Side-chain swaps in a minibinder for acyl-CoA thioesterase

The target is an acyl-CoA thioesterase from Bacteroidota: MLDFTTTLRVRYSEVDPSGFVYNGHYATFYEVGRTAAIKQMGLSYKEVEERGVVMPLIYQNMRFYSPAFYDDLLTIKVIIKEIPKARITFFYEIYNEAGKKINTGENALAFIDKETYRPLRAPAWFVELFQKELDKRG

The starting binder is: MRLFEGRGGRRFIERIVADPNFEEKMREAYRENVAEFEAEAAALIARGDDESLEEAAETLRELEAILELQFLMVEERRRLRGQ

This is the structural model for those sequences.
């Protein structure tokens, strides 16, 4: 099991007339966290694409416990519970500055050969990132 | 219909909608994946110990996930091309 954290500050454009972050923007927050997690393991999505792999989102679930407001500093925790196989599944926890868990979520991405459209198992070079990070945390 | 949300996913869907070779590529992908995963599962089942049987089940679960994705691609392309 691996976890990663990053932070973001809620922008004015992300708050709707109700005074809260519009629920749809949490998908973007998950993407920020996921991208940061992969980068912390030493890989970017650009490098994945350069290796001929596309990683589309298959499903996403969200739960909302408390609102977030303009200029809140949010902590995004990204958790990967299993070594990727045919899919990589991410779990998200979002916290406000008071340390309260305000949102949780789950999504999964697949691996597809960009040219042949063949769905793949997670490439060995991708799986090796997880193994390396697990060993490092040791 | 399943979601292919995000920038990369949308561009991928646009590519498969436009590709005249999509059906041939999908048939080849199906053939290759079924053959690969079936052979792997059969070898594991032949070993017969509990660990190998658990791994065979996971191999078949992976194949199921892969075939579901192929179905989603076919369905989404059909929807976008002509209704």
């Amino acid at each position: 099991m691996l976890d990663f954290t990053t932070t973001l500050r809620v922008r004015y454009s992300e708050v709707d007339p109700s005074g809260f972050v519009y629920n749809g923007h949490y998908a973007t927050f998950y993407e920020v966290g996921r991208t940061a997690a992969i980068k912390q393991m030493g890989l970017s999505y650009k490098e994945v694409e350069e290796r001929g792999v596309v990683m589309p989102l298959i499903y996403q679930n969200m739960r909302f416990y408390s609102p977030a407001f303009y200029d809140d500093l949010l902590t995004i925790k990204v958790i990967i519970k299993e070594i990727p196989k045919a899919r990589i599944t991410f779990f998200y926890e979002i916290y406000n500055e008071a340390g309260k868990k305000i949102n949780t979520g789950e999504n999964a991405l697949a691996f597809i050969d960009k040219e042949t459209y063949r769905p793949l198992r997670a490439p060995a070079w991708f799986v090796e990132l997880f193994q390396k990070e697990l060993d490092k945390r040791g | 219909m399943r979601l292919f949300e995000g920038r990369g996913g949308r561009r991928f869907i646009e590519r498969i909608v436009a590709d005249p070779n999509f059906e041939e590529k999908m048939r080849e992908a199906y053939r290759e994946n079924v053959a690969e995963f079936e052979a792997e599962a059969a070898a594991l089942i032949a070993r017969g110990d509990d660990e190998s049987l658990e791994e065979a089940a996971e191999t078949l679960r992976e194949l199921e996930a892969i075939l579901e994705l192929q179905f989603l691609m076919v369905e989404e392309r059909r929807r976008l091309r002509g209704q």

All structures and binding effects here are computed rather than measured, with each verdict resting on how a structure prediction model rates the interface.

What happens when the starting binder takes E5D, E58D and I66P? Predicted binding is reduced, so the start remains the working design. Binder P66 still meets target P119, but proline probably strains the third helix. The shorter D58 also lets go of target K85, and binder E62 trades its salt bridge to target R121 for one to K85.

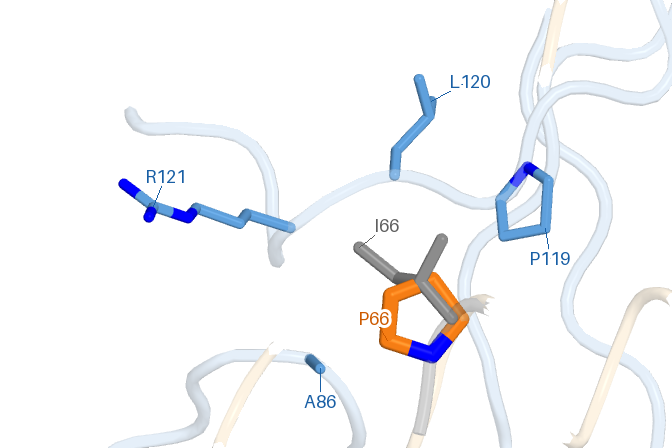
I66P beside target A86, P119, L120 and R121, with the old side chain gray, the new one orange and target residues blue. Here and below, any dashes link polar atoms that lie close in one sampled model; only those that persist from model to model count as bonds in the text.

How do M26L, F37I and I66Y fare? This candidate scores below the working design. Binder Y66 adds contacts with target A86 and L120 and a hydrogen bond to the R121 backbone. However, binder I37 only grazes R121 and L26 drifts from target Y117, losses that may outweigh the additions.

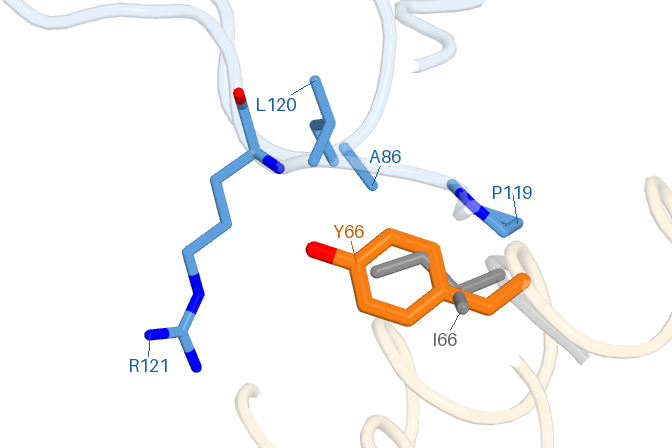
I66Y with target A86, P119, L120 and R121.

What do F12R and E62F do? They bring a large predicted loss. Binder R12 pairs with target E49 but abandons I112 and Y117, while binder F62 keeps its neighbors without the salt bridge to target R121. Lost nonpolar contact and lost charge pairing could both contribute.

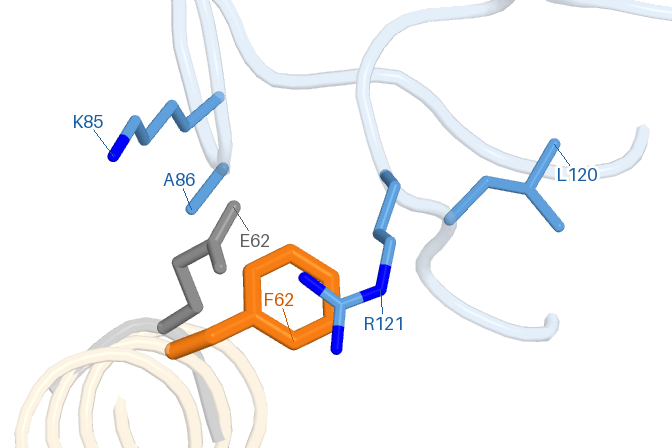
E62F among target K85, A86, L120 and R121.

What about I16L with N33D? The calculation strongly disfavors them. Binder L16 hardly reaches target Y117, where isoleucine rested. Binder D33 gains a salt bridge to target R118 but forfeits asparagine's hydrogen bonds to R118 and the P119 backbone, plausibly because aspartate's side chain has no hydrogen to donate.

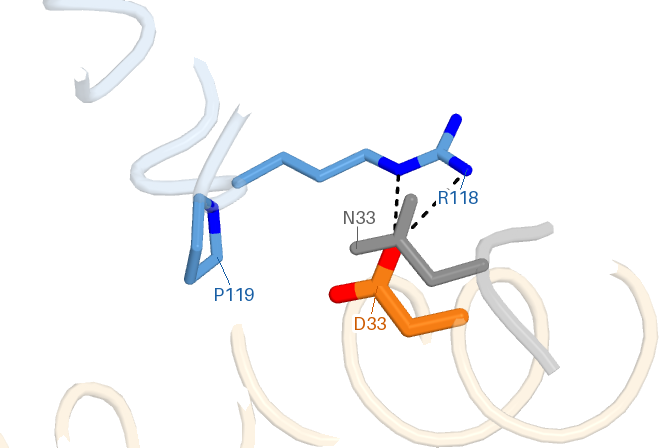
N33D beside target R118 and P119.

Where do E36Y and L69F leave the binder? Predicted binding is essentially unchanged, and neither is kept. Binder F69 spreads beyond target I112 and P119 to P56, I58 and A110, while Y36 gives up a salt bridge to target R118. The effects may cancel, or both may be small.

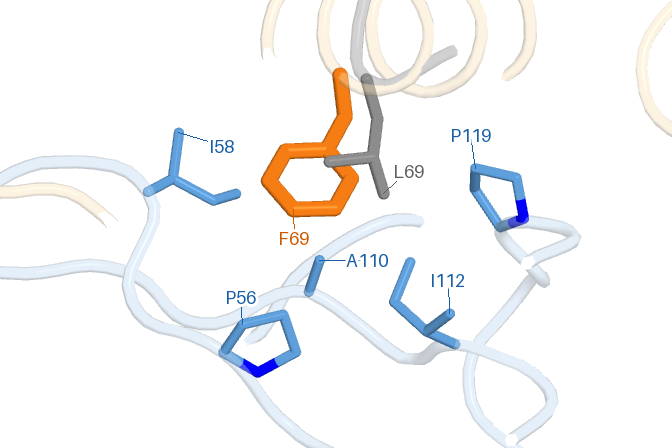
L69F with target P56, I58, A110, I112 and P119.

How do F12L and I16M fare? Predicted binding is improved, and this becomes the working design. In the first helix, binder L12 retains target V54, I112 and Y117 and adds P56, while binder M16 stays against Y117. Nearby, binder R15 gains hydrogen bonds with target K114 and Y117. The smaller leucine and flexible methionine may together let this helix settle more snugly.

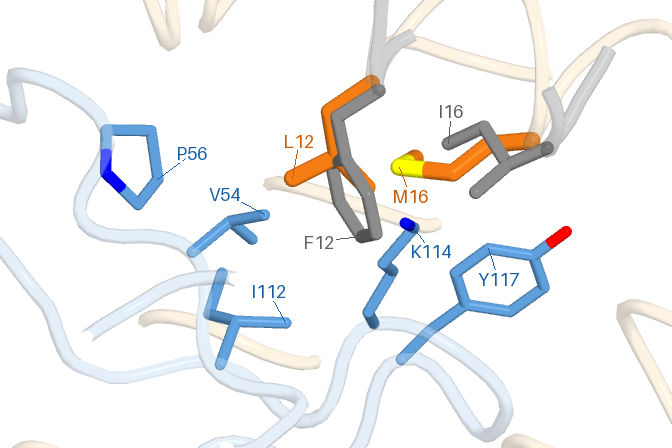
F12L and I16M with target V54, P56, I112, K114 and Y117.

What follows from F4P, D19Y and A65V? The candidate is expected to be a weaker binder. Proline has no amide hydrogen, which may explain why binder position 4 loses its backbone hydrogen bond with target L57. Binder Y19 also loses aspartate's hydrogen bond to target Y117. Although V65 sits closer against target A86 and R87, the binder as a whole shifts position.

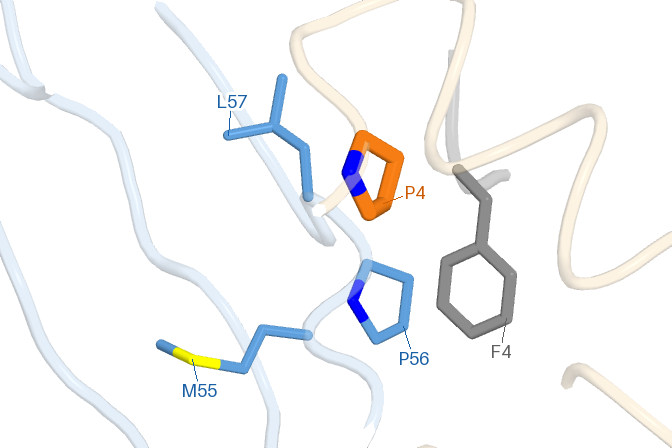
F4P near target M55, P56 and L57, with the old binder overlaid on the new pose.

And E5D, K25Q and L69R? The result is a predicted loss. Binder Q25 preserves lysine's contacts, and the backbone bond to target L57 passes from binder F4 to D5. Binder R69 bonds to the target's A86 backbone, but it brings a charge against nonpolar A110 and P119, probably a poorer setting for arginine than for leucine or phenylalanine.

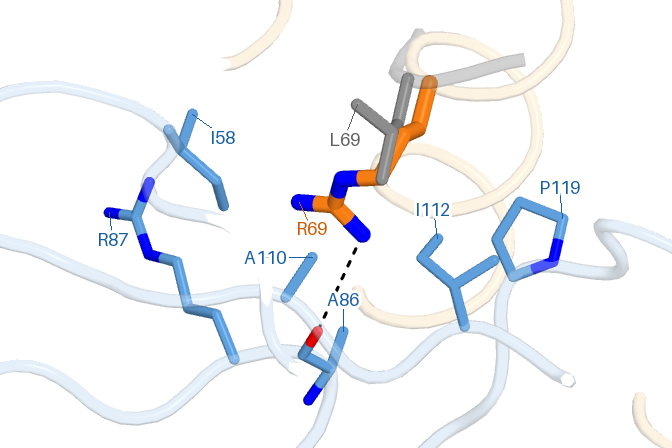
L69R amid target I58, A86, R87, A110, I112 and P119.

What do L3F, G6D and G8V do? The calculation favors them, and all three enter the working design. Neither glycine had a lasting partner. Now binder D6 lies against target P56 and L57 and hydrogen-bonds to the L57 backbone, V8 meets target P56, and F3 only brushes the surface. Binder M1 also gains a backbone bond with target Q60, suggesting a better anchored N-terminal segment.

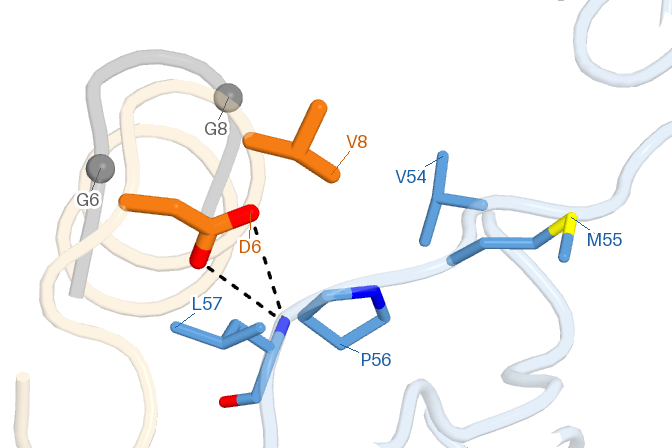
G6D and G8V along target V54, M55, P56 and L57.

How does a candidate with D6G, R15K and M16I compare? It scores below the working design. Restoring glycine removes the binder's hold from position 6 on target P56 and L57, a plausible cost. Binder K15 keeps the hydrogen bond to target K114 but lacks the one to Y117, though I16 still contacts that ring.

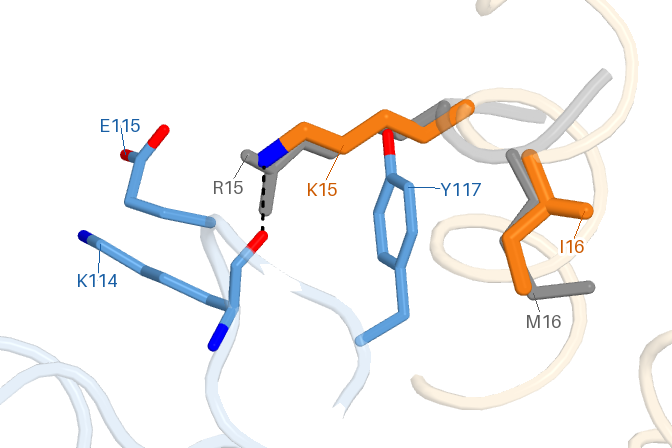
R15K and M16I beside target K114, E115 and Y117.

What if R15K comes with M1S and Q70I instead? The candidate scores about level and is set aside. Binder K15 holds both hydrogen bonds this time, I70 replaces glutamine against target P119, and S1 loses the backbone bond with target Q60. Lysine thus seems tolerable, pointing to D6G or M16I in the previous loss.

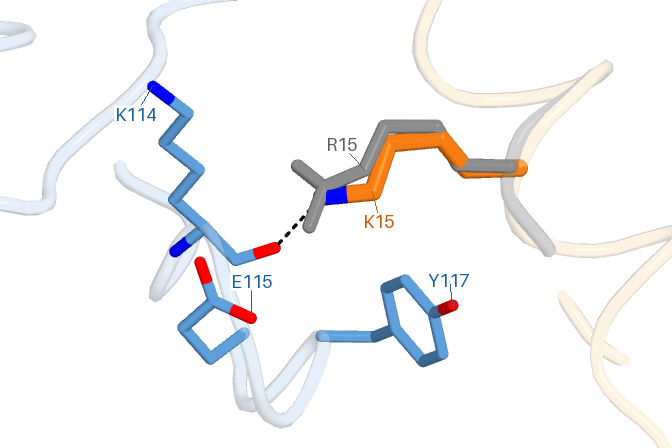
R15K with target K114, E115 and Y117.

What comes of F4Y and E32F? Predicted binding is reduced. Binder Y4 only skims target P56 and L57, without the backbone bond, and binder R7 loses its salt bridge to target E31. Binder F32 touches target R118 but cannot pair with its charge as glutamate did. Either swap could be responsible.

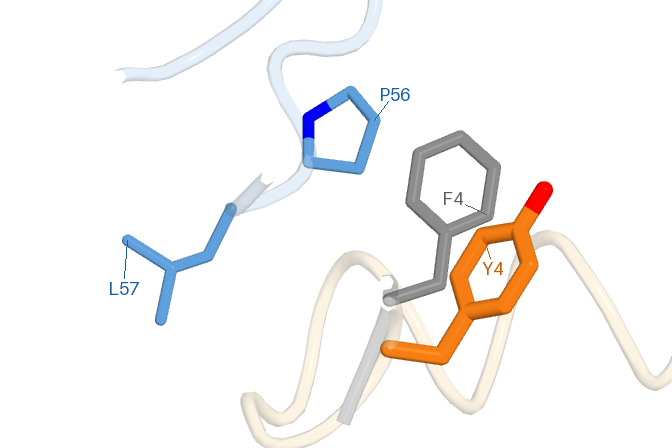
F4Y next to target P56 and L57.

How about F22L and E40G? The calculation shows no clear preference, so the working design stands. Binder L22 takes over phenylalanine's contact with target Y117. Glycine erases the salt bridge from binder position 40 to target R121, which suggests that this pairing is dispensable.

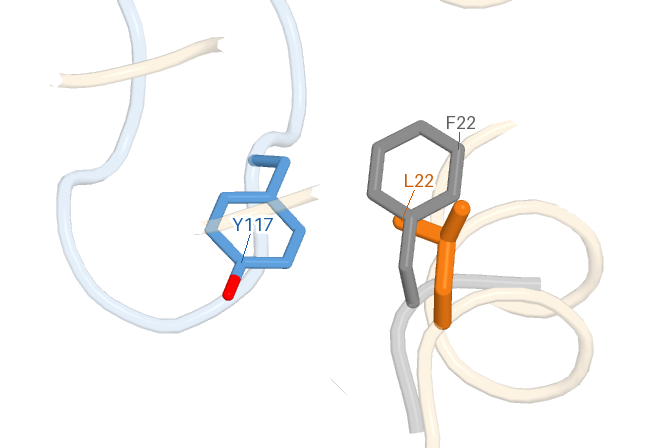
F22L beside target Y117.

Where do L12F, R15K and M16I lead? They are disfavored by the calculation. Binder F12 meets target V54, I112 and Y117 just as leucine does, and I16 still meets target Y117, so their contacts explain little. Since K15 is tolerated elsewhere, undoing the L12 and M16 pair is the likelier cause.

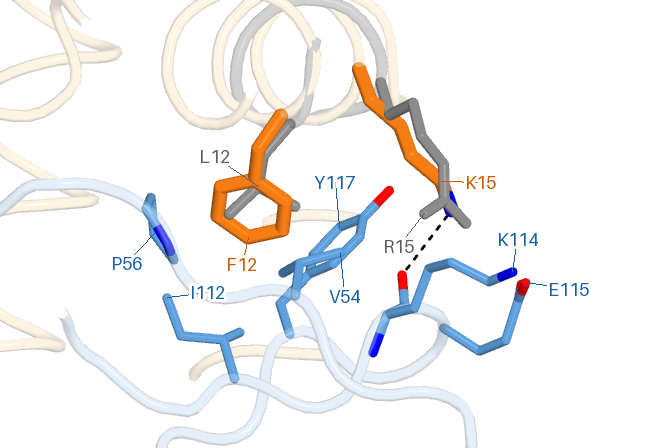
L12F and R15K with target V54, P56, I112, K114, E115 and Y117.

What is the effect of R2E and I66L? There is no clear predicted gain or loss, and neither carries forward. Binder position 2 stays at the fringe of target L57 and I58 with either charge. Binder L66 keeps target P119 and L120 and adds A86, so a similar aliphatic side chain appears to fit.

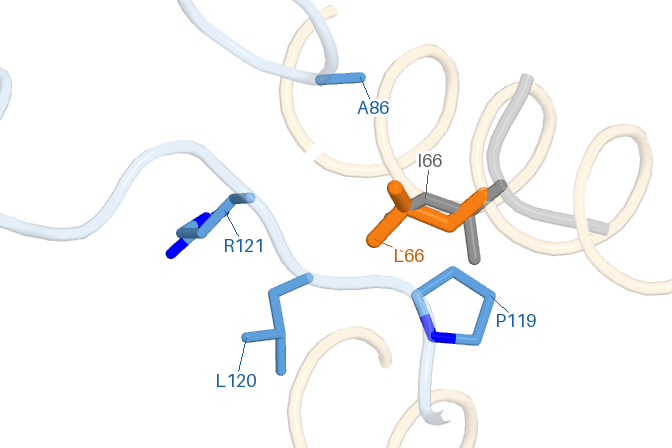
I66L among target A86, P119, L120 and R121.

How do E36M and E58V compare? Predicted binding holds steady, as does the working design. Binder M36 loses the salt bridge to target R118, and V58 remains against target K85 without pairing charges. Such bridges may be worth little when water competes for them.

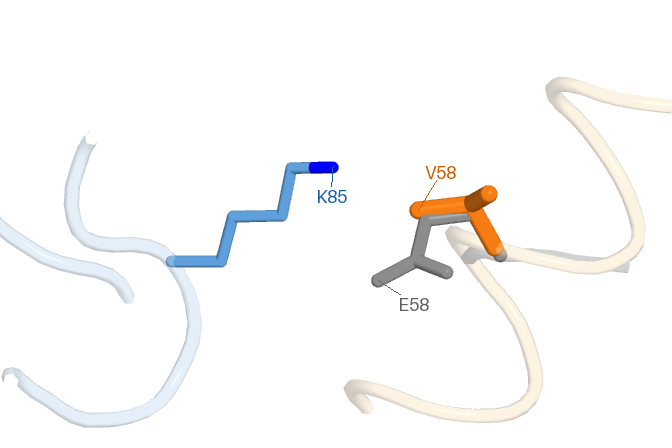
E58V next to target K85.

What happens with F4M and Q70I? The candidate is expected to bind about equally well and is not adopted. Binder M4 gives up the ring's contact with target P56 but preserves the backbone bond with L57, unlike proline or tyrosine, so that bond may matter more than the ring. Binder I70 again rests against target P119.

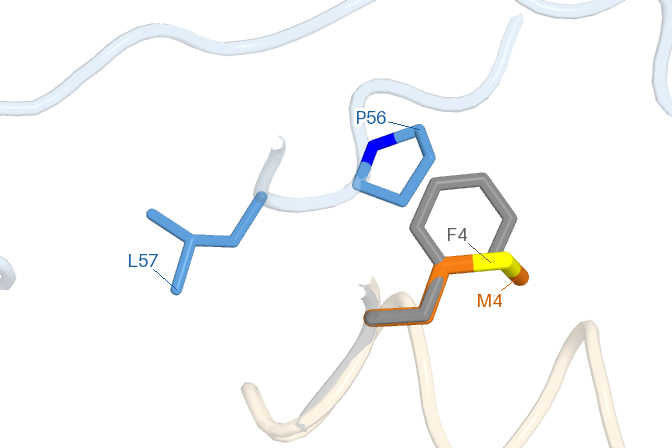
F4M beside target P56 and L57.

The best design overall carries L3F, G6D, G8V, F12L and I16M, and is predicted to bind better than the start: MRFFEDRVGRRLIERMVADPNFEEKMREAYRENVAEFEAEAAALIARGDDESLEEAAETLRELEAILELQFLMVEERRRLRGQ

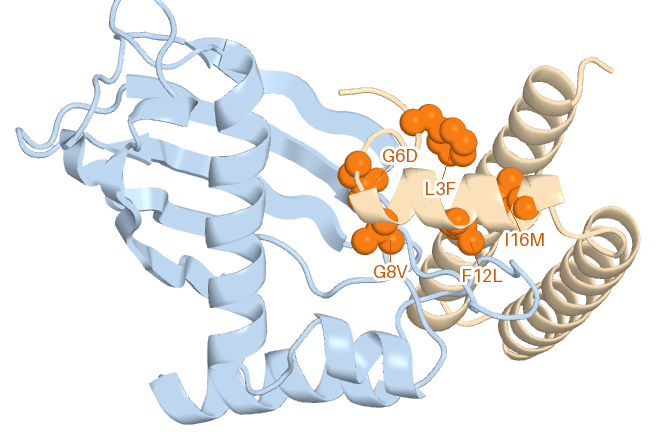
The final complex, with the target pale blue, the binder pale orange and side chains that differ from the start as orange spheres.

The predictions favor a binder that covers two target loops, V54 to L57 and I112 to R121. Along the first, they favor binder D6 and V8, introduced together with F3, over glycines, and phenylalanine or methionine at position 4 with its backbone bond intact. Across target V54, I112 and Y117, they prefer the nonpolar binder pair L12 and M16.

Around target R118 to R121, the favored binder offers a hydrogen-bonding N33, acidic E32 and E62, an aliphatic residue at 66 and a nonpolar one at 69. Its salt bridges from positions 36, 40 and 58 appear optional. Because the swaps come in groups, each single-position preference is an inference. With that caution, the predictions argue against proline or tyrosine at binder positions 4 and 66, arginine at 12 or 69, and trading the hydrogen bonds of N33 for a charge.